The binder covered a surface of its target, an archaeal RelE/ParE family toxin, that runs from the N-terminal strand across the neighbouring helices and mixes hydrophobic side chains with charged ones. The binder was a 126-residue nanobody, numbered here sequentially along the chain.

Target sequence: MFSLELSSHAIRFLNKADKALAKRIMERIKRLTENPYPSEMVRIENRKEKVYRIRVGDYRVLYTVDLPIIYILDIDKRESIYHK

Starting nanobody: EVQLVESGGGLVQAGDSLRLSCTASGRGPYLLYVAWFRQAPGKEREFVSVIEVFLDTTDYADSVRGRFSISADSAKNTVYLQMNSLKPEDTAVYYCAVAKRLGPYPGTSEEDYDHWGQGTQVTVSS

The two are predicted to dock like this:
Amino acid sequence: MFSLELSSHAIRFLNKADKALAKRIMERIKRLTENPYPSEMVRIENRKEKVYRIRVGDYRVLYTVDLPIIYILDIDKRESIYHK
Amino acid sequence: EVQLVESGGGLVQAGDSLRLSCTASGRGPYLLYVAWFRQAPGKEREFVSVIEVFLDTTDYADSVRGRFSISADSAKNTVYLQMNSLKPEDTAVYYCAVAKRLGPYPGTSEEDYDHWGQGTQVTVSS
Repeated sequence: MFSLELSSHAIRFLNKADKALAKRIMERIKRLTENPYPSEMVRIENRKEKVYRIRVGDYRVLYTVDLPIIYILDIDKRESIYHK
Repeated sequence: EVQLVESGGGLVQAGDSLRLSCTASGRGPYLLYVAWFRQAPGKEREFVSVIEVFLDTTDYADSVRGRFSISADSAKNTVYLQMNSLKPEDTAVYYCAVAKRLGPYPGTSEEDYDHWGQGTQVTVSS
């Protein structure tokens, strides 16, 4: 089984989110320890390193895989980023 | 690097309650697994309780189950250990510890934790 390591940005997001949202996101992230490449993940193209994305409601989780460790890079709300 | 400060220890009588706090500061992913361990004089440090902070999943050593309760306030970067029905056998230095990586199971061994506080003394008189 694999380990998770969350970036400082991801931790700060979870600390600011309400409890229900933080739990929902964290539950989904923890599933990556069993399968880092779920069928719904998307590989982000046009980057030097392999970065993957999964969705949790209106939120996106960016991660990279360097087994046995899965690094959670960022969590953000897709709509707030793309309104610009 | 994360820094942990325990507080809330003291001298109490058997049957009393105490609430310990562990507050984290500094950088890094330090409030994912947070555990309490304790060390009585002349004994090895032993597991007391653990919480997965954002999942609110908890576990306890059998010796404290039903008497102690662990909780987290992630907004304050703080984890609490509520200790009820204290016994002289609970006398120890209590340490909080954190792990930056989440494995498949909550760790109950010292080796599972990367960072440790300096401890707070709890003394329970007969």

All structures and all effects of mutations were inferred from computer predictions, and none was measured.

## Step 1: V34A

Predicted affinity for the V34A variant went up. This CDR1 position had no stable contact with the target as valine or as alanine, so the contacts did not explain the gain. V34A was carried forward.

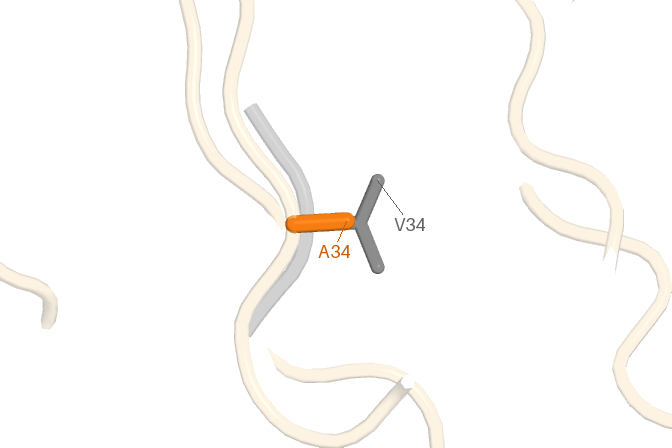
V34A with no target residue near enough to draw; close-ups show the old side chain in gray, the new one in orange and target residues in blue. Each close-up shows one of several predicted models, with close polar atoms joined by dashes; some don't hold up in repeat predictions, and the text doesn't count them.

## Step 2: L55E

Computationally, the binder carrying L55E bound far less favorably than the best design so far. In CDR2, L55 had rested against the target's M26, E27 and K30; with glutamate, the binder could not be placed with confidence. Losing a hydrophobic side chain and adding negative charge near target E27 may both have hurt.

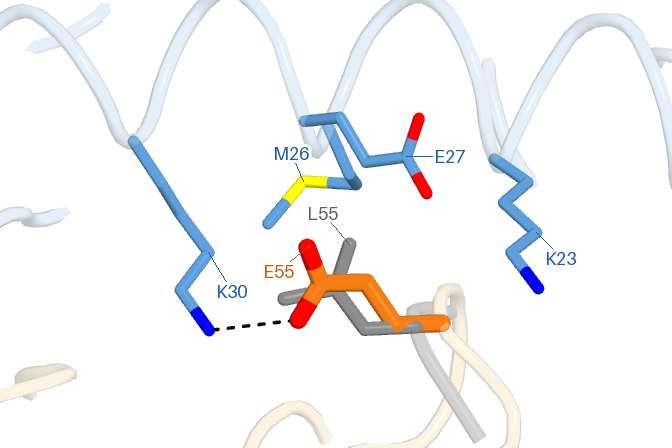
L55E with target K23, M26, E27 and K30.

## Step 3: E52K

Under E52K, interaction with the target was predicted to be strongly disfavored. E52 in CDR2 had formed a salt bridge with target K30, and the lysine variant gave no reliable binding geometry. Charge reversal presumably turned attraction into repulsion.

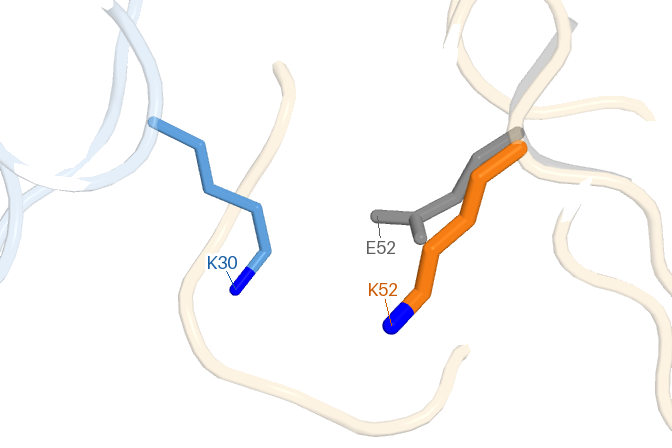
E52K with target K30.

## Step 4: F54A

For F54A, predicted binding was down. The CDR2 phenylalanine had spanned target L14, N15 and M26, whereas alanine reached only M26. Other contacts shifted, including a new hydrogen bond from the binder's L31 backbone to target N15, but apparently could not make up for the ring.

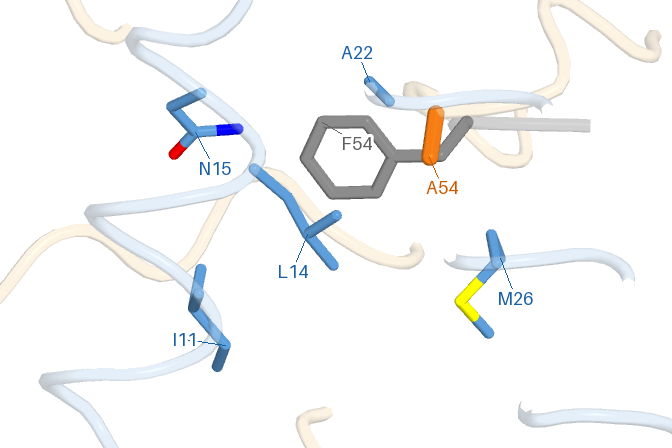
F54A with target I11, L14, N15, A22 and M26.

## Step 5: Y33V

Modelled binding improved with Y33V. The CDR1 tyrosine had only grazed target K30, and valine made no lasting contact. Elsewhere, binder F54 gained contact with target I11, binder R101 with target L4, and binder L102 with target K30. Removing the bulky ring may have let the neighbouring loops settle closer. Y33V joined V34A in the best design so far.

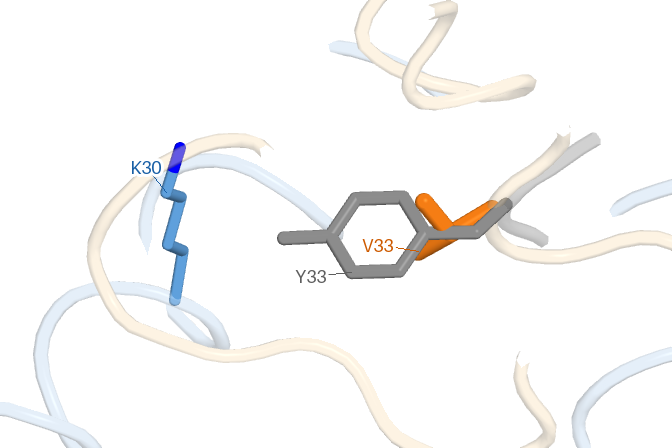
Y33V with target K30.

## Step 6: R101T

With R101T in place, predicted binding was about the same as for the best design so far. R101 in CDR3 had lain against target L4, E5 and I69, forming a salt bridge with E5. Threonine touched target S3 and L4 instead, which suggested that the salt bridge was dispensable. Arginine was retained.

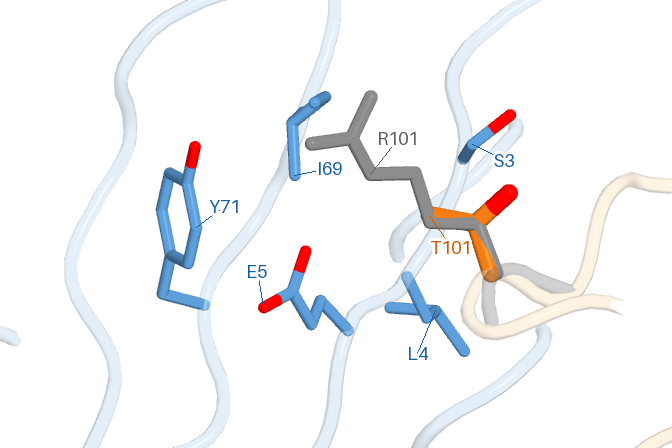
R101T with target S3, L4, E5, I69 and Y71.

## Step 7: F54S

Predicted affinity for the F54S variant fell sharply. F54 had by then covered target I11, L14, N15 and M26, and serine left the complex without a dependable arrangement. As with alanine, a small side chain probably could not cover this largely hydrophobic patch, and a polar one seemed to suit it still less.

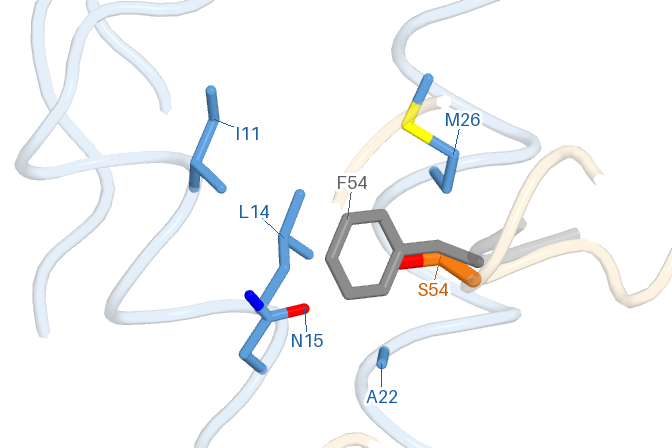
F54S with target I11, L14, N15, A22 and M26.

## Step 8: L55A

In the model, the L55A binder compared unfavorably with the best design so far. Leucine's packing against target M26, E27 and K30 gave way to glancing contacts with K23, M26 and K30. Binder L32 and L102 picked up target M26, but the P104 backbone lost its hydrogen bond to target K30. Since alanine added no charge, leucine's bulk itself appeared to matter.

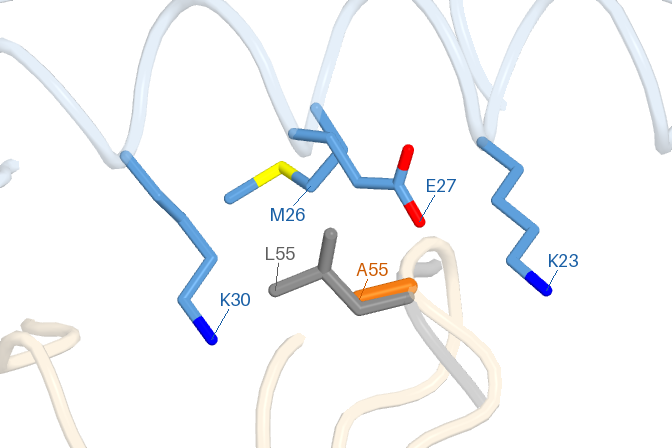
L55A with target K23, M26, E27 and K30.

## Step 9: L32V+L55G

Under L32V+L55G, the computed interaction was disfavored. In CDR1, valine touched target I11 where leucine had touched L6. Glycine at 55 gave up leucine's contacts and only brushed target K23. That loss fitted the result for L55A, though the two mutations could not be separated.

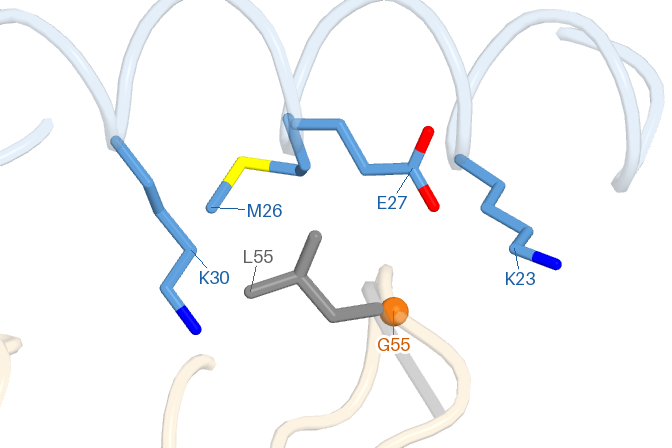
L55G with target K23, M26, E27 and K30.

## Step 10: R101I+G103W

The prediction for R101I+G103W was that binding went down. Isoleucine kept contact with target E5 but lost the salt bridge, along with target L4 and I69. G103 had skimmed target F2, S3, K30 and T33, while tryptophan leaned on S3. Binder P104 gained target F2 but lost its backbone hydrogen bond to K30. Tryptophan may have displaced this closely fitting stretch of CDR3, although neither mutation was tested alone.

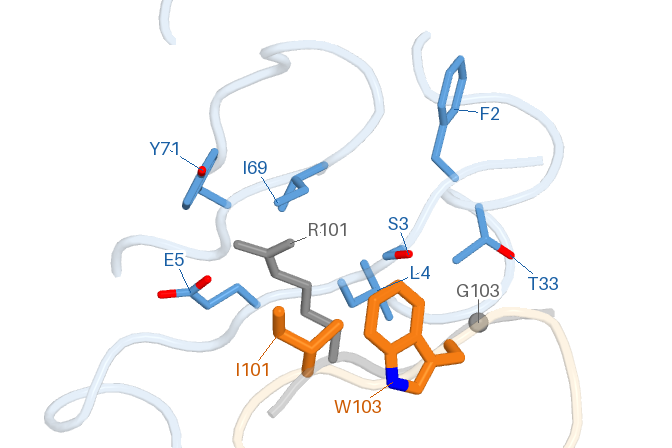
R101I+G103W with target F2, S3, L4, E5, T33, I69 and Y71.

## Step 11: K100H

Modelled binding held steady with K100H. The CDR3 lysine had made only light contact with target L4 and E5. Histidine sat against E5, while binder F54 lost target I11. The lysine's charge seemed to contribute little, and the mutation was not carried forward.

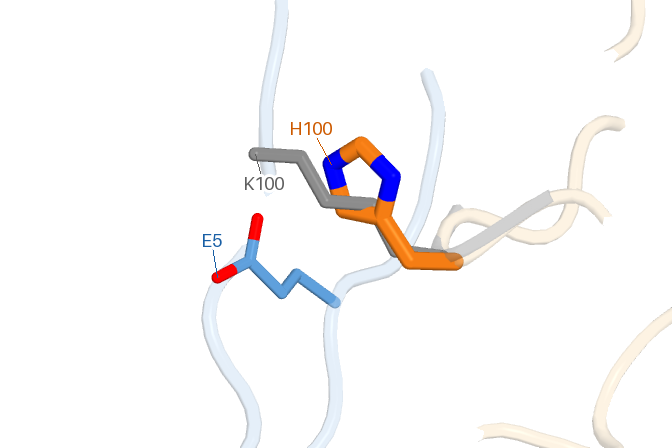
K100H with target E5.

## Step 12: L102F

With L102F in place, predicted binding was weaker than for the best design so far. Like leucine, phenylalanine made a backbone-to-backbone hydrogen bond with target L4 and contacted L4 and K30. It also reached target M26, but binder R101 lost target L4. The ring may have nudged CDR3 out of position despite its extra contact.

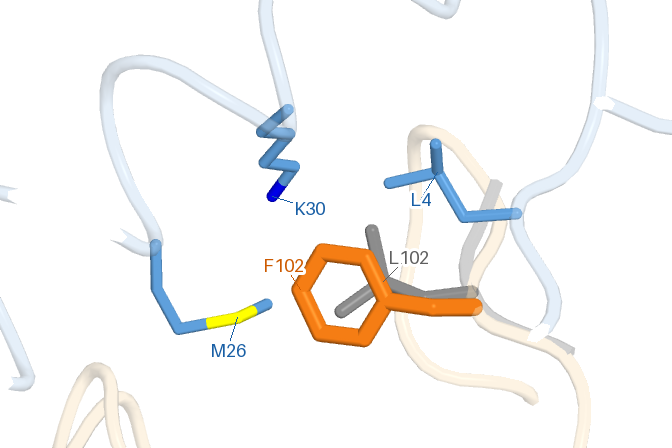
L102F with target L4, M26 and K30.

## Step 13: F54Y

Predicted affinity for the F54Y variant stayed about the same. Tyrosine preserved the contacts with target L14, N15 and M26, though not I11. It added a hydrogen bond to target N15, while the binder's framework residue S74 lost its own. An aromatic ring thus appeared sufficient with or without a hydroxyl, and phenylalanine stayed.

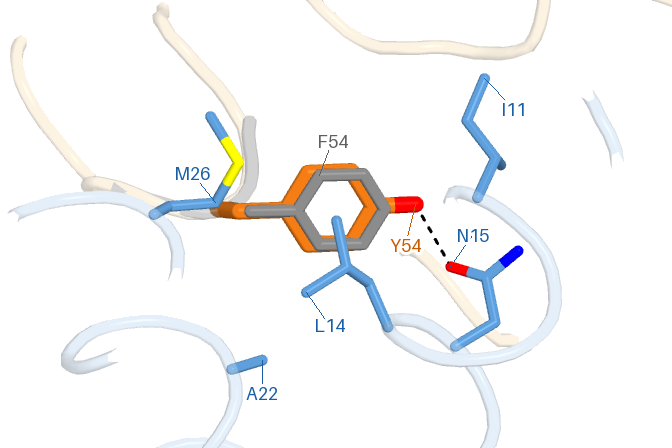
F54Y with target I11, L14, N15, A22 and M26.

## Step 14: L32Y+E52D

Computationally, the binder carrying L32Y+E52D bound much less favorably than the best design so far. Tyrosine extended the contacts at 32 from target L6 to I11 and M26. The shorter aspartate lost the salt bridge to target K30 and only grazed M26. New backbone hydrogen bonds formed to target N15 and L6, but binder L102 and P104 lost their contacts with K30. This disruption around K30 was a plausible cause, and either mutation could have driven it.

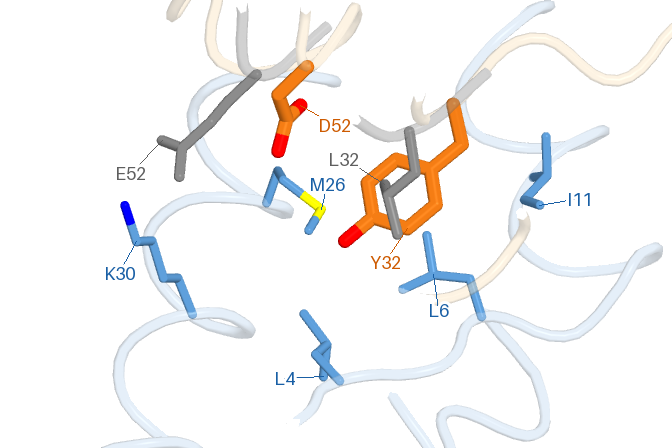
L32Y+E52D with target L4, L6, I11, M26 and K30.

## Step 15: L32R

Under L32R, the modelled interaction was heavily disfavored. Arginine kept leucine's contact with target L6 and added a hydrogen bond to the L4 backbone. However, binder R101 lost target L4, and binder L102 lost target K30. A long, charged side chain probably fitted this hydrophobic spot poorly and disturbed CDR3.

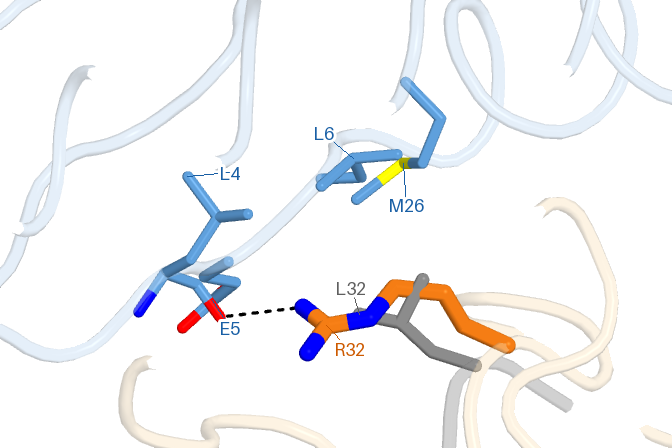
L32R with target L4, E5, L6 and M26.

## Step 16: P29A+S109R

For P29A+S109R, predicted binding was up. P29 in CDR1 had touched target I11; alanine did not, and binder Y30 took up that contact while binder F54 lost it. Position 109 in CDR3 had no persistent target contact before or after. Removing proline may have let CDR1 rearrange, but the contacts did not reveal which mutation helped. Both were carried forward.

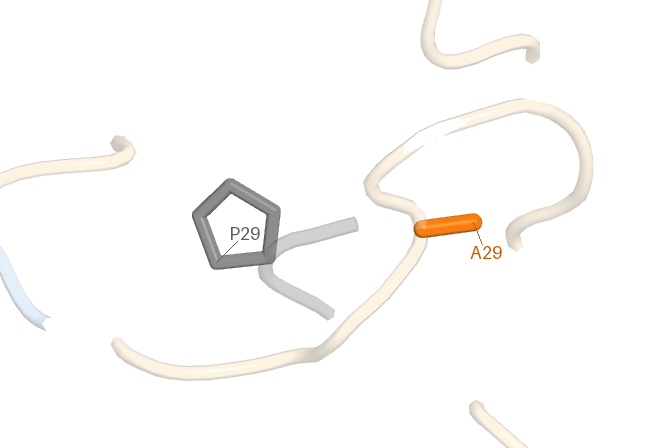
P29A, with the old binder laid onto the new pose and no target residue near enough to draw.

## Step 17: F54T+L102Q

Modelled binding worsened with F54T+L102Q. Threonine touched target A22 and M26, giving up L14 and N15. Glutamine kept the backbone hydrogen bond to target L4 but lost leucine's packing against L4 and K30. Amid other shifts, binder S74 lost its hydrogen bond to target N15. Both mutations replaced hydrophobic side chains with polar ones, and either could have accounted for the decline.

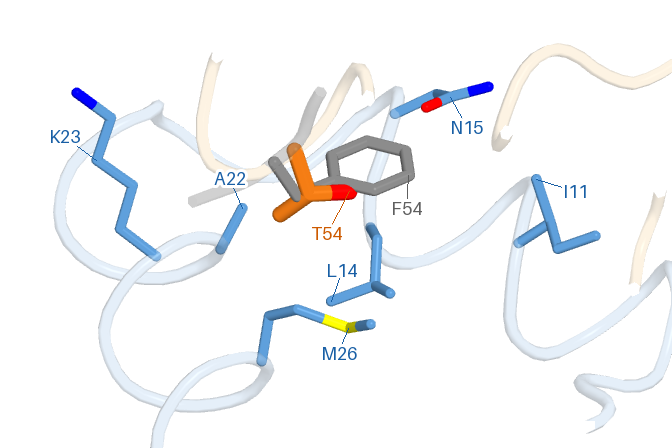
F54T with target I11, L14, N15, A22, K23 and M26.

## What the predictions favored

The best design overall came from step 16 and carried P29A+Y33V+V34A+S109R. Its interface was modelled with confidence, and its predicted binding was far better than that of the starting design.

Final nanobody: EVQLVESGGGLVQAGDSLRLSCTASGRGAYLLVAAWFRQAPGKEREFVSVIEVFLDTTDYADSVRGRFSISADSAKNTVYLQMNSLKPEDTAVYYCAVAKRLGPYPGTREEDYDHWGQGTQVTVSS

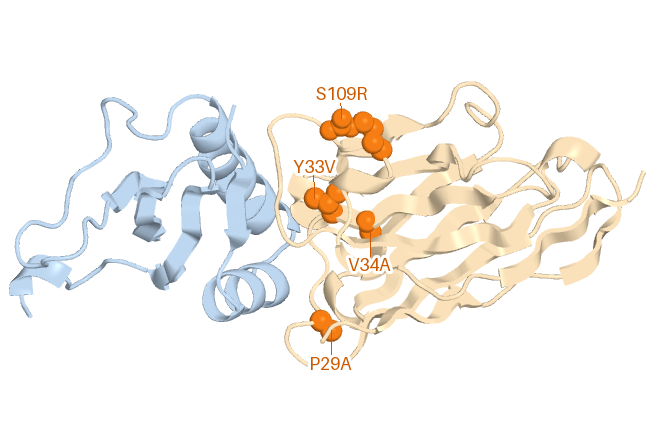
The whole final complex, with the target in pale blue, the binder in pale orange and side chains that differ from the start as orange spheres.

None of the retained side chains had a stable target contact, so the gains were probably indirect. The predictions favored smaller residues at binder positions 33 and 34, and an otherwise intact binding core.

In CDR2, that core called for an aromatic residue at 54 over target L14, N15 and M26, leucine at 55 against target M26, E27 and K30, and glutamate at 52 paired with target K30. In CDR3, leucine was preferred at 102, with its backbone bonded to target L4, while the P104 backbone bonded to target K30. Binder Y30 covered target I11, and S74 bonded to target N15. Positions 100 and 101, near target E5, were more forgiving and accepted histidine and threonine respectively.

The predictions argued against small side chains at binder positions 54 and 55, glutamate at 55, lysine at 52, arginine at 32 and phenylalanine at 102. Extra contacts alone did not raise predicted affinity; this surface favored well-fitted hydrophobic side chains and a preserved charge pair with target K30.